Side-chain changes in a nanobody designed against bacterial calpastatin

The target is bacterial calpastatin: MTNNNSYQDLYNLQRFVDAQEKVYKTVIDELKNAKKSSHWMWFIFPQINGLGKTSTSIFYSIKSIQEAKQYINHDLLGKRLKECVTILLTIEETSSEKIFGFPDCMKLKSSLTLFSEISDSDSIFYQGLNKFFRGSKDEKTLQILSTLER

The starting nanobody, numbered sequentially like the target: QVQLQQSGGGLVQAGGSLRLSCAASGRTDLIIYIGWFRQAPGKEREFVGGIDFIPSTTTYADSVRGRFTISRDDAKATVYLQMNSLKPEDTAVYYCATARRVKGLTKPESYGIWGQGTQVTVSS

All structures and outcomes described here are computed predictions rather than laboratory measurements.

(1) D29E with I32V gives a better predicted binder than the starting design. Both changes lie in CDR1. The binder's I32 rests against target T90, whereas the smaller valine meets T86 as well, suggesting that a compact, branched side chain fits this helix. Position 29 only grazes target T86 and I124 as either acid. The contacts point to valine, although the pairing leaves the credit uncertain. This variant becomes the current lead.

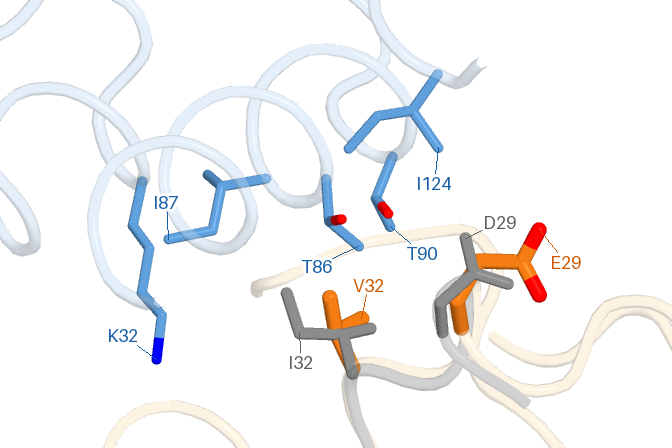
I32V and D29E near target K32, T86, I87, T90 and I124, with old side chains gray, new ones orange and target residues blue. Here and below, any dashes link polar atoms that lie close in one sampled model; some don't hold up in repeat predictions, and the text doesn't count them.

(2) Under E29D and F53W, the interface is predicted to become far weaker, and the nanobody can no longer be placed reliably. Its E29 only skims the target, and F53 in CDR2 makes no lasting contact, so the old contacts do not explain the result. Since the starting design tolerates D29, the bulkier tryptophan is the likelier cause. Neither change is kept.

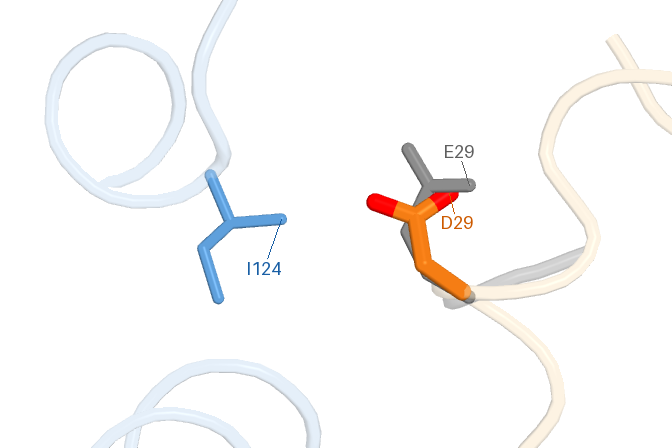
E29D beside target I124.

(3) Judged against the current lead, the V32S and D52Y variant has a far looser predicted hold, with no dependable binding position. Serine removes the nonpolar surface that the binder's V32 lays against target T86 and T90. Tyrosine removes the charge with which D52, in CDR2, forms a salt bridge to target K32. Either loss could be responsible, and both changes are discarded.

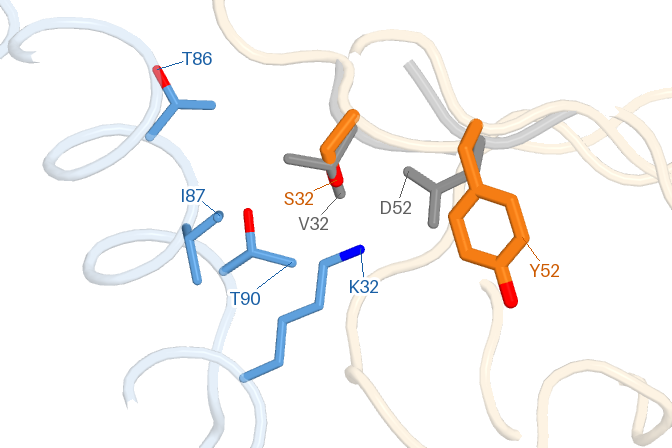
V32S and D52Y, laid onto the earlier design's pose, with target K32, T86, I87 and T90.

(4) With E29M and V102R in place, the target is predicted to be engaged far worse, and the arrangement of the complex is again uncertain. The binder's E29 is peripheral, but V102 in CDR3 sits against target K32, T90 and I91. Arginine would bring a positive charge to a partly nonpolar patch beside a lysine, which plausibly matters more than the methionine. The current lead stands.

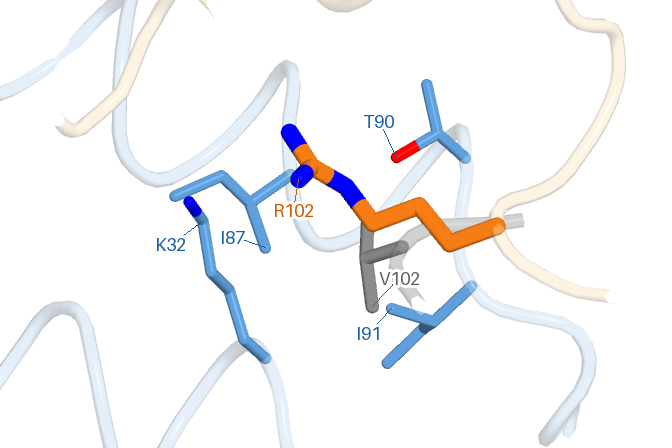
V102R among target K32, I87, T90 and I91.

(5) Predicted affinity for V102F with G104D is improved. Phenylalanine keeps valine's partners, target K32, T90 and I91, and offers them a broader nonpolar face; position 104 stays clear of the target. Elsewhere, the binder's L30 gains contact with target L89 and a backbone hydrogen bond to T90. Its R27 trades a salt bridge with target D122 for a hydrogen bond to Q127, and its K103 loses a hydrogen bond to target N33. The ring may help reseat the loops, though its effect is not isolated. Both changes enter the current lead.

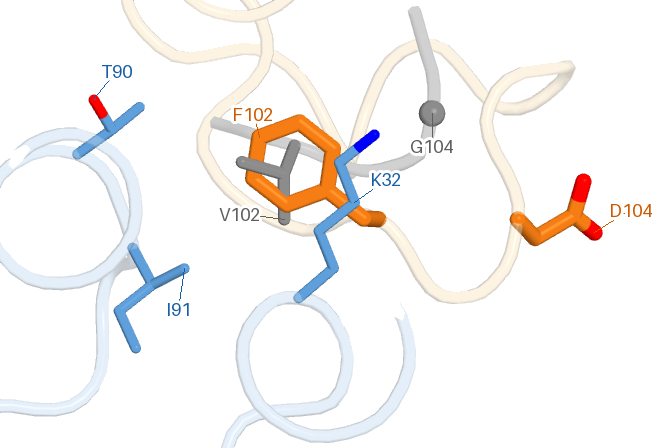
V102F and G104D with target K32, T90 and I91.

(6) Upon V32L and K103L, the complex is predicted to form far less readily. The binder's V32 now spans target T86, I87 and T90, and leucine gives up T86. L103 lies closer against target N33 than the lysine does, but other contacts vanish: binder I54 with target I87, F102 with target T90, and the backbone hydrogen bond from R100 to target E92. Leucine at 32 may push neighbouring loops out of place. Neither change is retained.

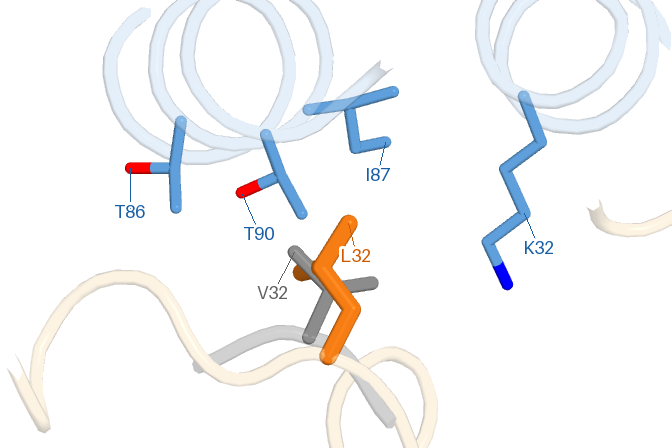
V32L against target K32, T86, I87 and T90.

(7) I54F with R100G yields a far worse predicted binder. In CDR2, phenylalanine preserves the backbone hydrogen bond to target K32 and the contacts with E83 and I87, while exchanging I28 for T86. In CDR3, glycine loses the backbone hydrogen bond that R100 makes with target E92 and merely brushes that region. Glycine's flexibility may loosen the loop, although the ring at 54 could also contribute. The pair is dropped.

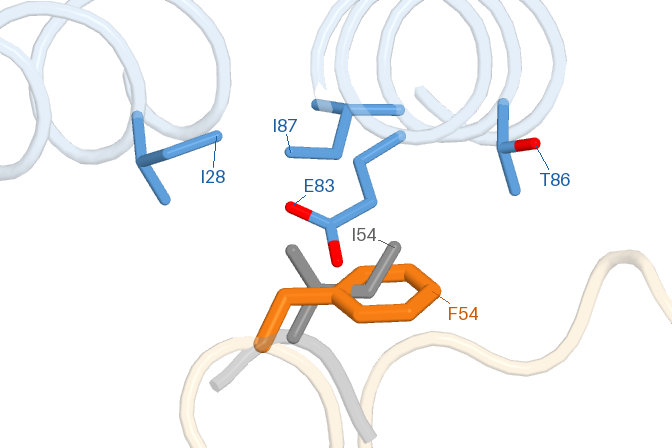
I54F with target I28, E83, T86 and I87.

(8) Under E29H and R101N, the modelled interface becomes stronger. The binder's R101 lies along target E92 and forms a salt bridge with it; the shorter asparagine makes a hydrogen bond instead. H29 remains marginal, near target T86, I124 and Q127, and the binder's F102 loses contact with target T90. These contacts do not readily explain the gain, but they suggest that position 101 need not be charged. This variant becomes the current lead.

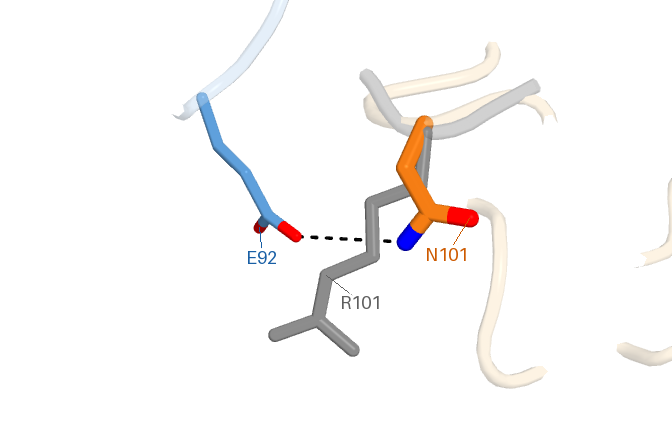
R101N beside target E92.

(9) Relative to the current lead, A99N with F102V has a far looser predicted grip. In CDR3, A99 just reaches target T90 and asparagine does not, while valine at 102 keeps target K32 but loses I91. The binder's H29 gains a hydrogen bond to target Q127, yet its V32 leaves target I87, and its L30 and R100 lose their backbone bonds to target T90 and E92. This fits a stabilising role for the ring, though N99 may share the blame. Both changes are rejected.

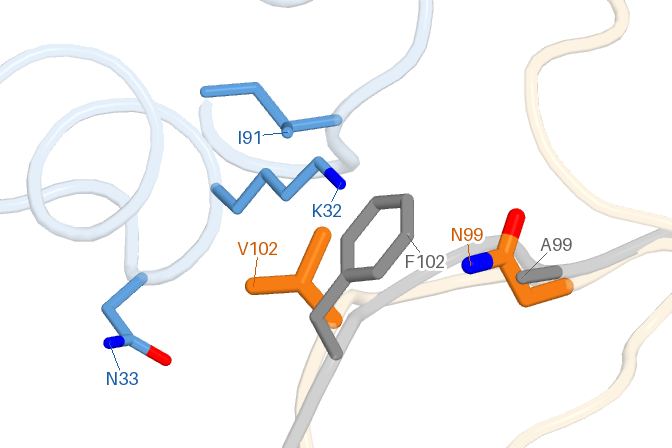
F102V and A99N near target K32, N33 and I91.

(10) With L30Q and I54L in place, predicted engagement of the target is worse. In CDR1, glutamine keeps the backbone bond to target T90 but exchanges nonpolar contact with L89 for a hydrogen bond to Q127. At 54, leucine retains target K32, E83 and I87 but loses T86, which isoleucine reaches in the current lead. Each change sacrifices some close fit, and the new polar bond apparently does not compensate. Neither is kept.

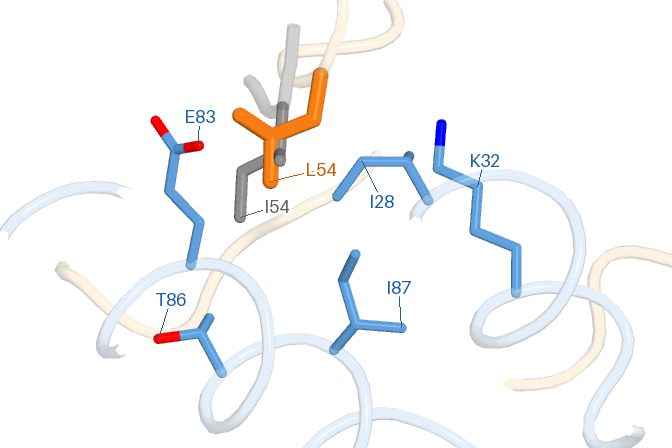
I54L with target I28, K32, E83, T86 and I87.

(11) Predicted affinity for R27N is essentially unaltered. The binder's R27, in CDR1, donates a hydrogen bond to target Q127, whereas the shorter asparagine finds no consistent partner. That bond therefore seems to contribute little, as is common where water competes at the edge of an interface. The current lead keeps R27.

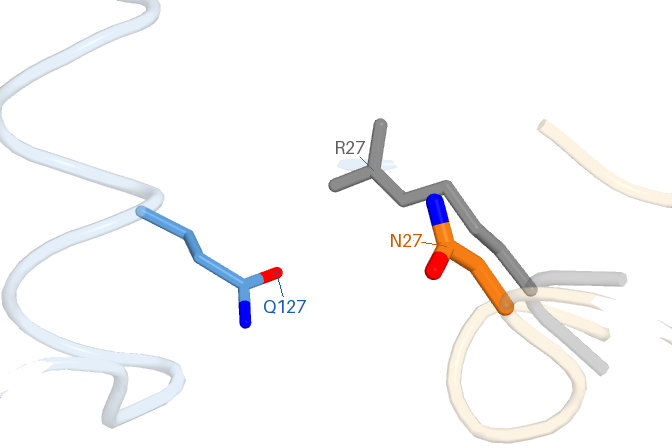
R27N beside target Q127.

(12) Upon L30F and V32L, the complex is expected to form far less readily. F30 keeps the contact with target L89 and the backbone bond to T90. L32 again misses target T86, and the binder's N101 loses its hydrogen bond to target E92. Both variants carrying L32 fare badly, which suggests that this site prefers branching close to the backbone, as in valine, although L32 is never tested alone. The pair is discarded.

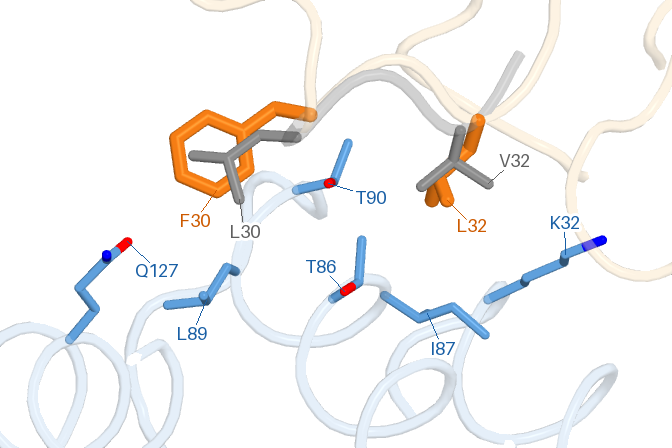
V32L and L30F with target K32, T86, I87, L89, T90 and Q127.

(13) L30Y with I54W makes a far worse predicted binder. Tyrosine keeps target L89 and T90, reaches I124 and hydrogen-bonds to Q127, while tryptophan retains all of isoleucine's partners. The contacts do not account for the decline. One possibility is that large rings touch the same residues while fitting them less well. The current lead is unchanged.

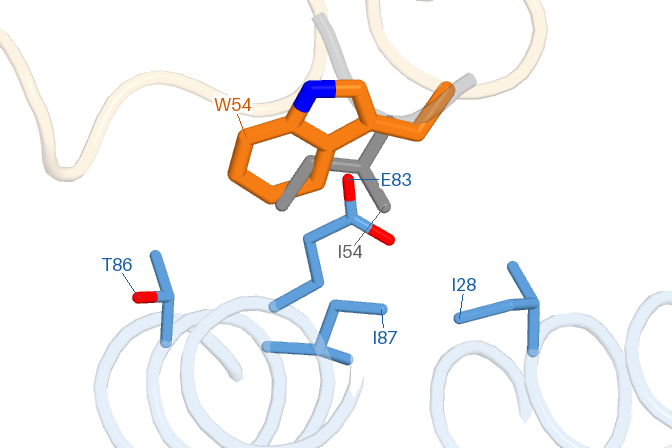
I54W with target I28, E83, T86 and I87.

(14) Under F102D, the predicted interface becomes far weaker. Phenylalanine lies against target K32 and I91; aspartate loses I91 and scarcely reaches K32, forming no salt bridge despite the opposite charge. Distant contacts also go, between binder R27 and target Q127, L30 and target T90, and V32 and target I87. This single change isolates position 102 and suggests that its nonpolar bulk steadies the wider interface. F102 stays.

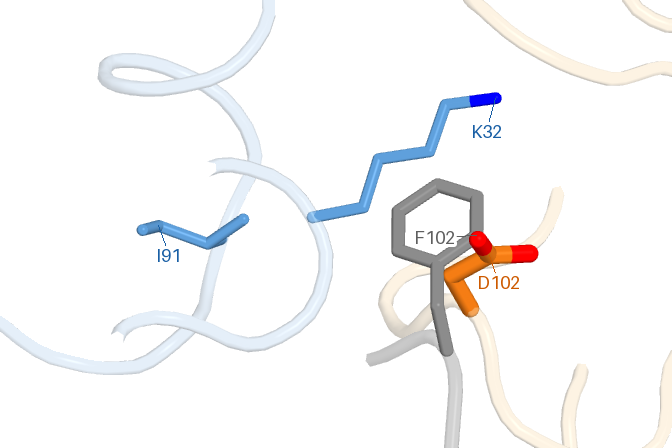
F102D near target K32 and I91.

(15) Compared with the current lead, the L30Y and N101L variant has a far looser modelled hold. Tyrosine keeps the backbone bond to target T90 but leaves L89 to lie against Q127 and hydrogen-bond with it. L101 touches target E92 but cannot replace asparagine's hydrogen bond. A nonpolar group beside a carboxylate may be costly, and Y30 also occurs in an earlier poor variant, so either could be responsible. Neither is retained.

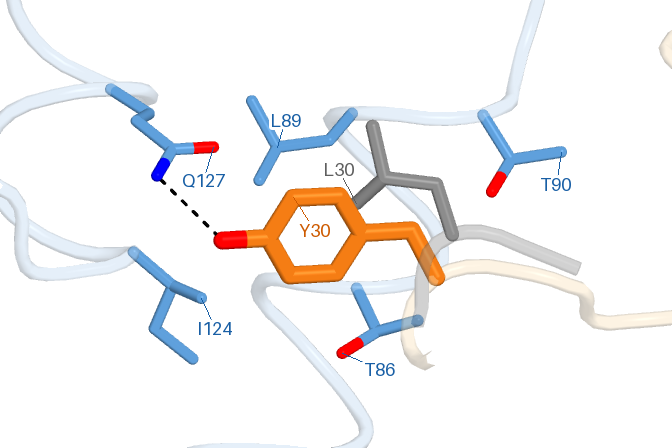
L30Y with target T86, L89, T90, I124 and Q127.

(16) With H29L in place, the target is predicted to be engaged about as well as by the current lead. Histidine only skims target T86, I124 and Q127, and leucine makes no persistent contact. The hydrogen bonds from binder R27 to target Q127 and from the L30 backbone to target T90 disappear without evident cost. Position 29 appears fairly tolerant, and H29 is kept.

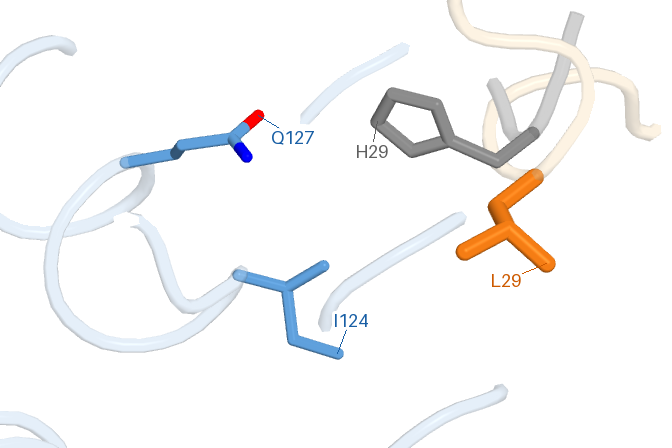
H29L near target I124 and Q127.

(17) Predicted affinity for L30I is improved. Isoleucine preserves leucine's contact with target L89 and its backbone bond to T90, and the neighbouring binder residue H29 gains a hydrogen bond to target Q127. The gain belongs to this change alone; branching nearer the backbone may settle CDR1 more favorably without altering size or polarity. I30 is carried forward.

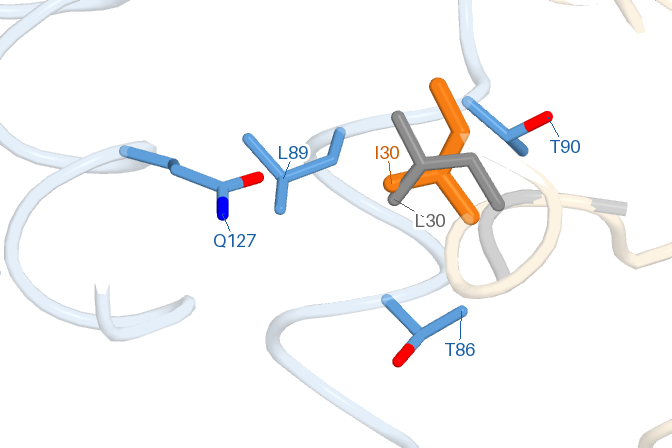
L30I with target T86, L89, T90 and Q127.

Variant 17 is the best design overall, with a confidently modelled interface and far better predicted binding than the start. It carries D29H (by way of E29), L30I, I32V, R101N, V102F and G104D.

Its sequence is: QVQLQQSGGGLVQAGGSLRLSCAASGRTHIIVYIGWFRQAPGKEREFVGGIDFIPSTTTYADSVRGRFTISRDDAKATVYLQMNSLKPEDTAVYYCATARNFKDLTKPESYGIWGQGTQVTVSS

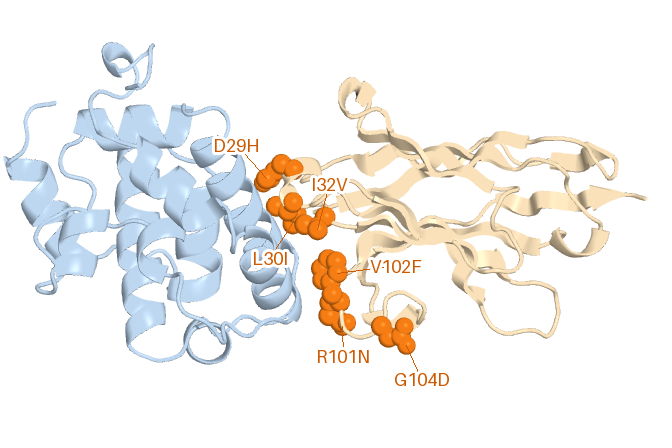
The final complex, with the target pale blue, the binder pale orange and side chains that differ from the start as orange spheres.

The predictions favor a binder that covers the target's helical stretch from E83 to T90, the following loop at I91 and E92, and nearby K32. Compact, branched nonpolar side chains suit the helix: binder I30 against target L89, V32 against T86, I87 and T90, and I54 against E83, T86 and I87. Binder position 102 is best served by phenylalanine, set against target K32 and I91. Polar contacts surround this core, with binder D52 pairing with target K32, R100 making a salt bridge and backbone bond to target E92, and N101 hydrogen-bonding to the same glutamate. Binder positions 27 and 29, near target Q127, appear more forgiving.

The predictions disfavor charge at binder position 102, leucine or serine at 32, and aromatic rings at 30 and 54. They also caution against tryptophan at 53 and against giving up the polar side chains at 52, 100 and 101. Apart from F102D, these warnings rest on paired changes and are correspondingly less certain.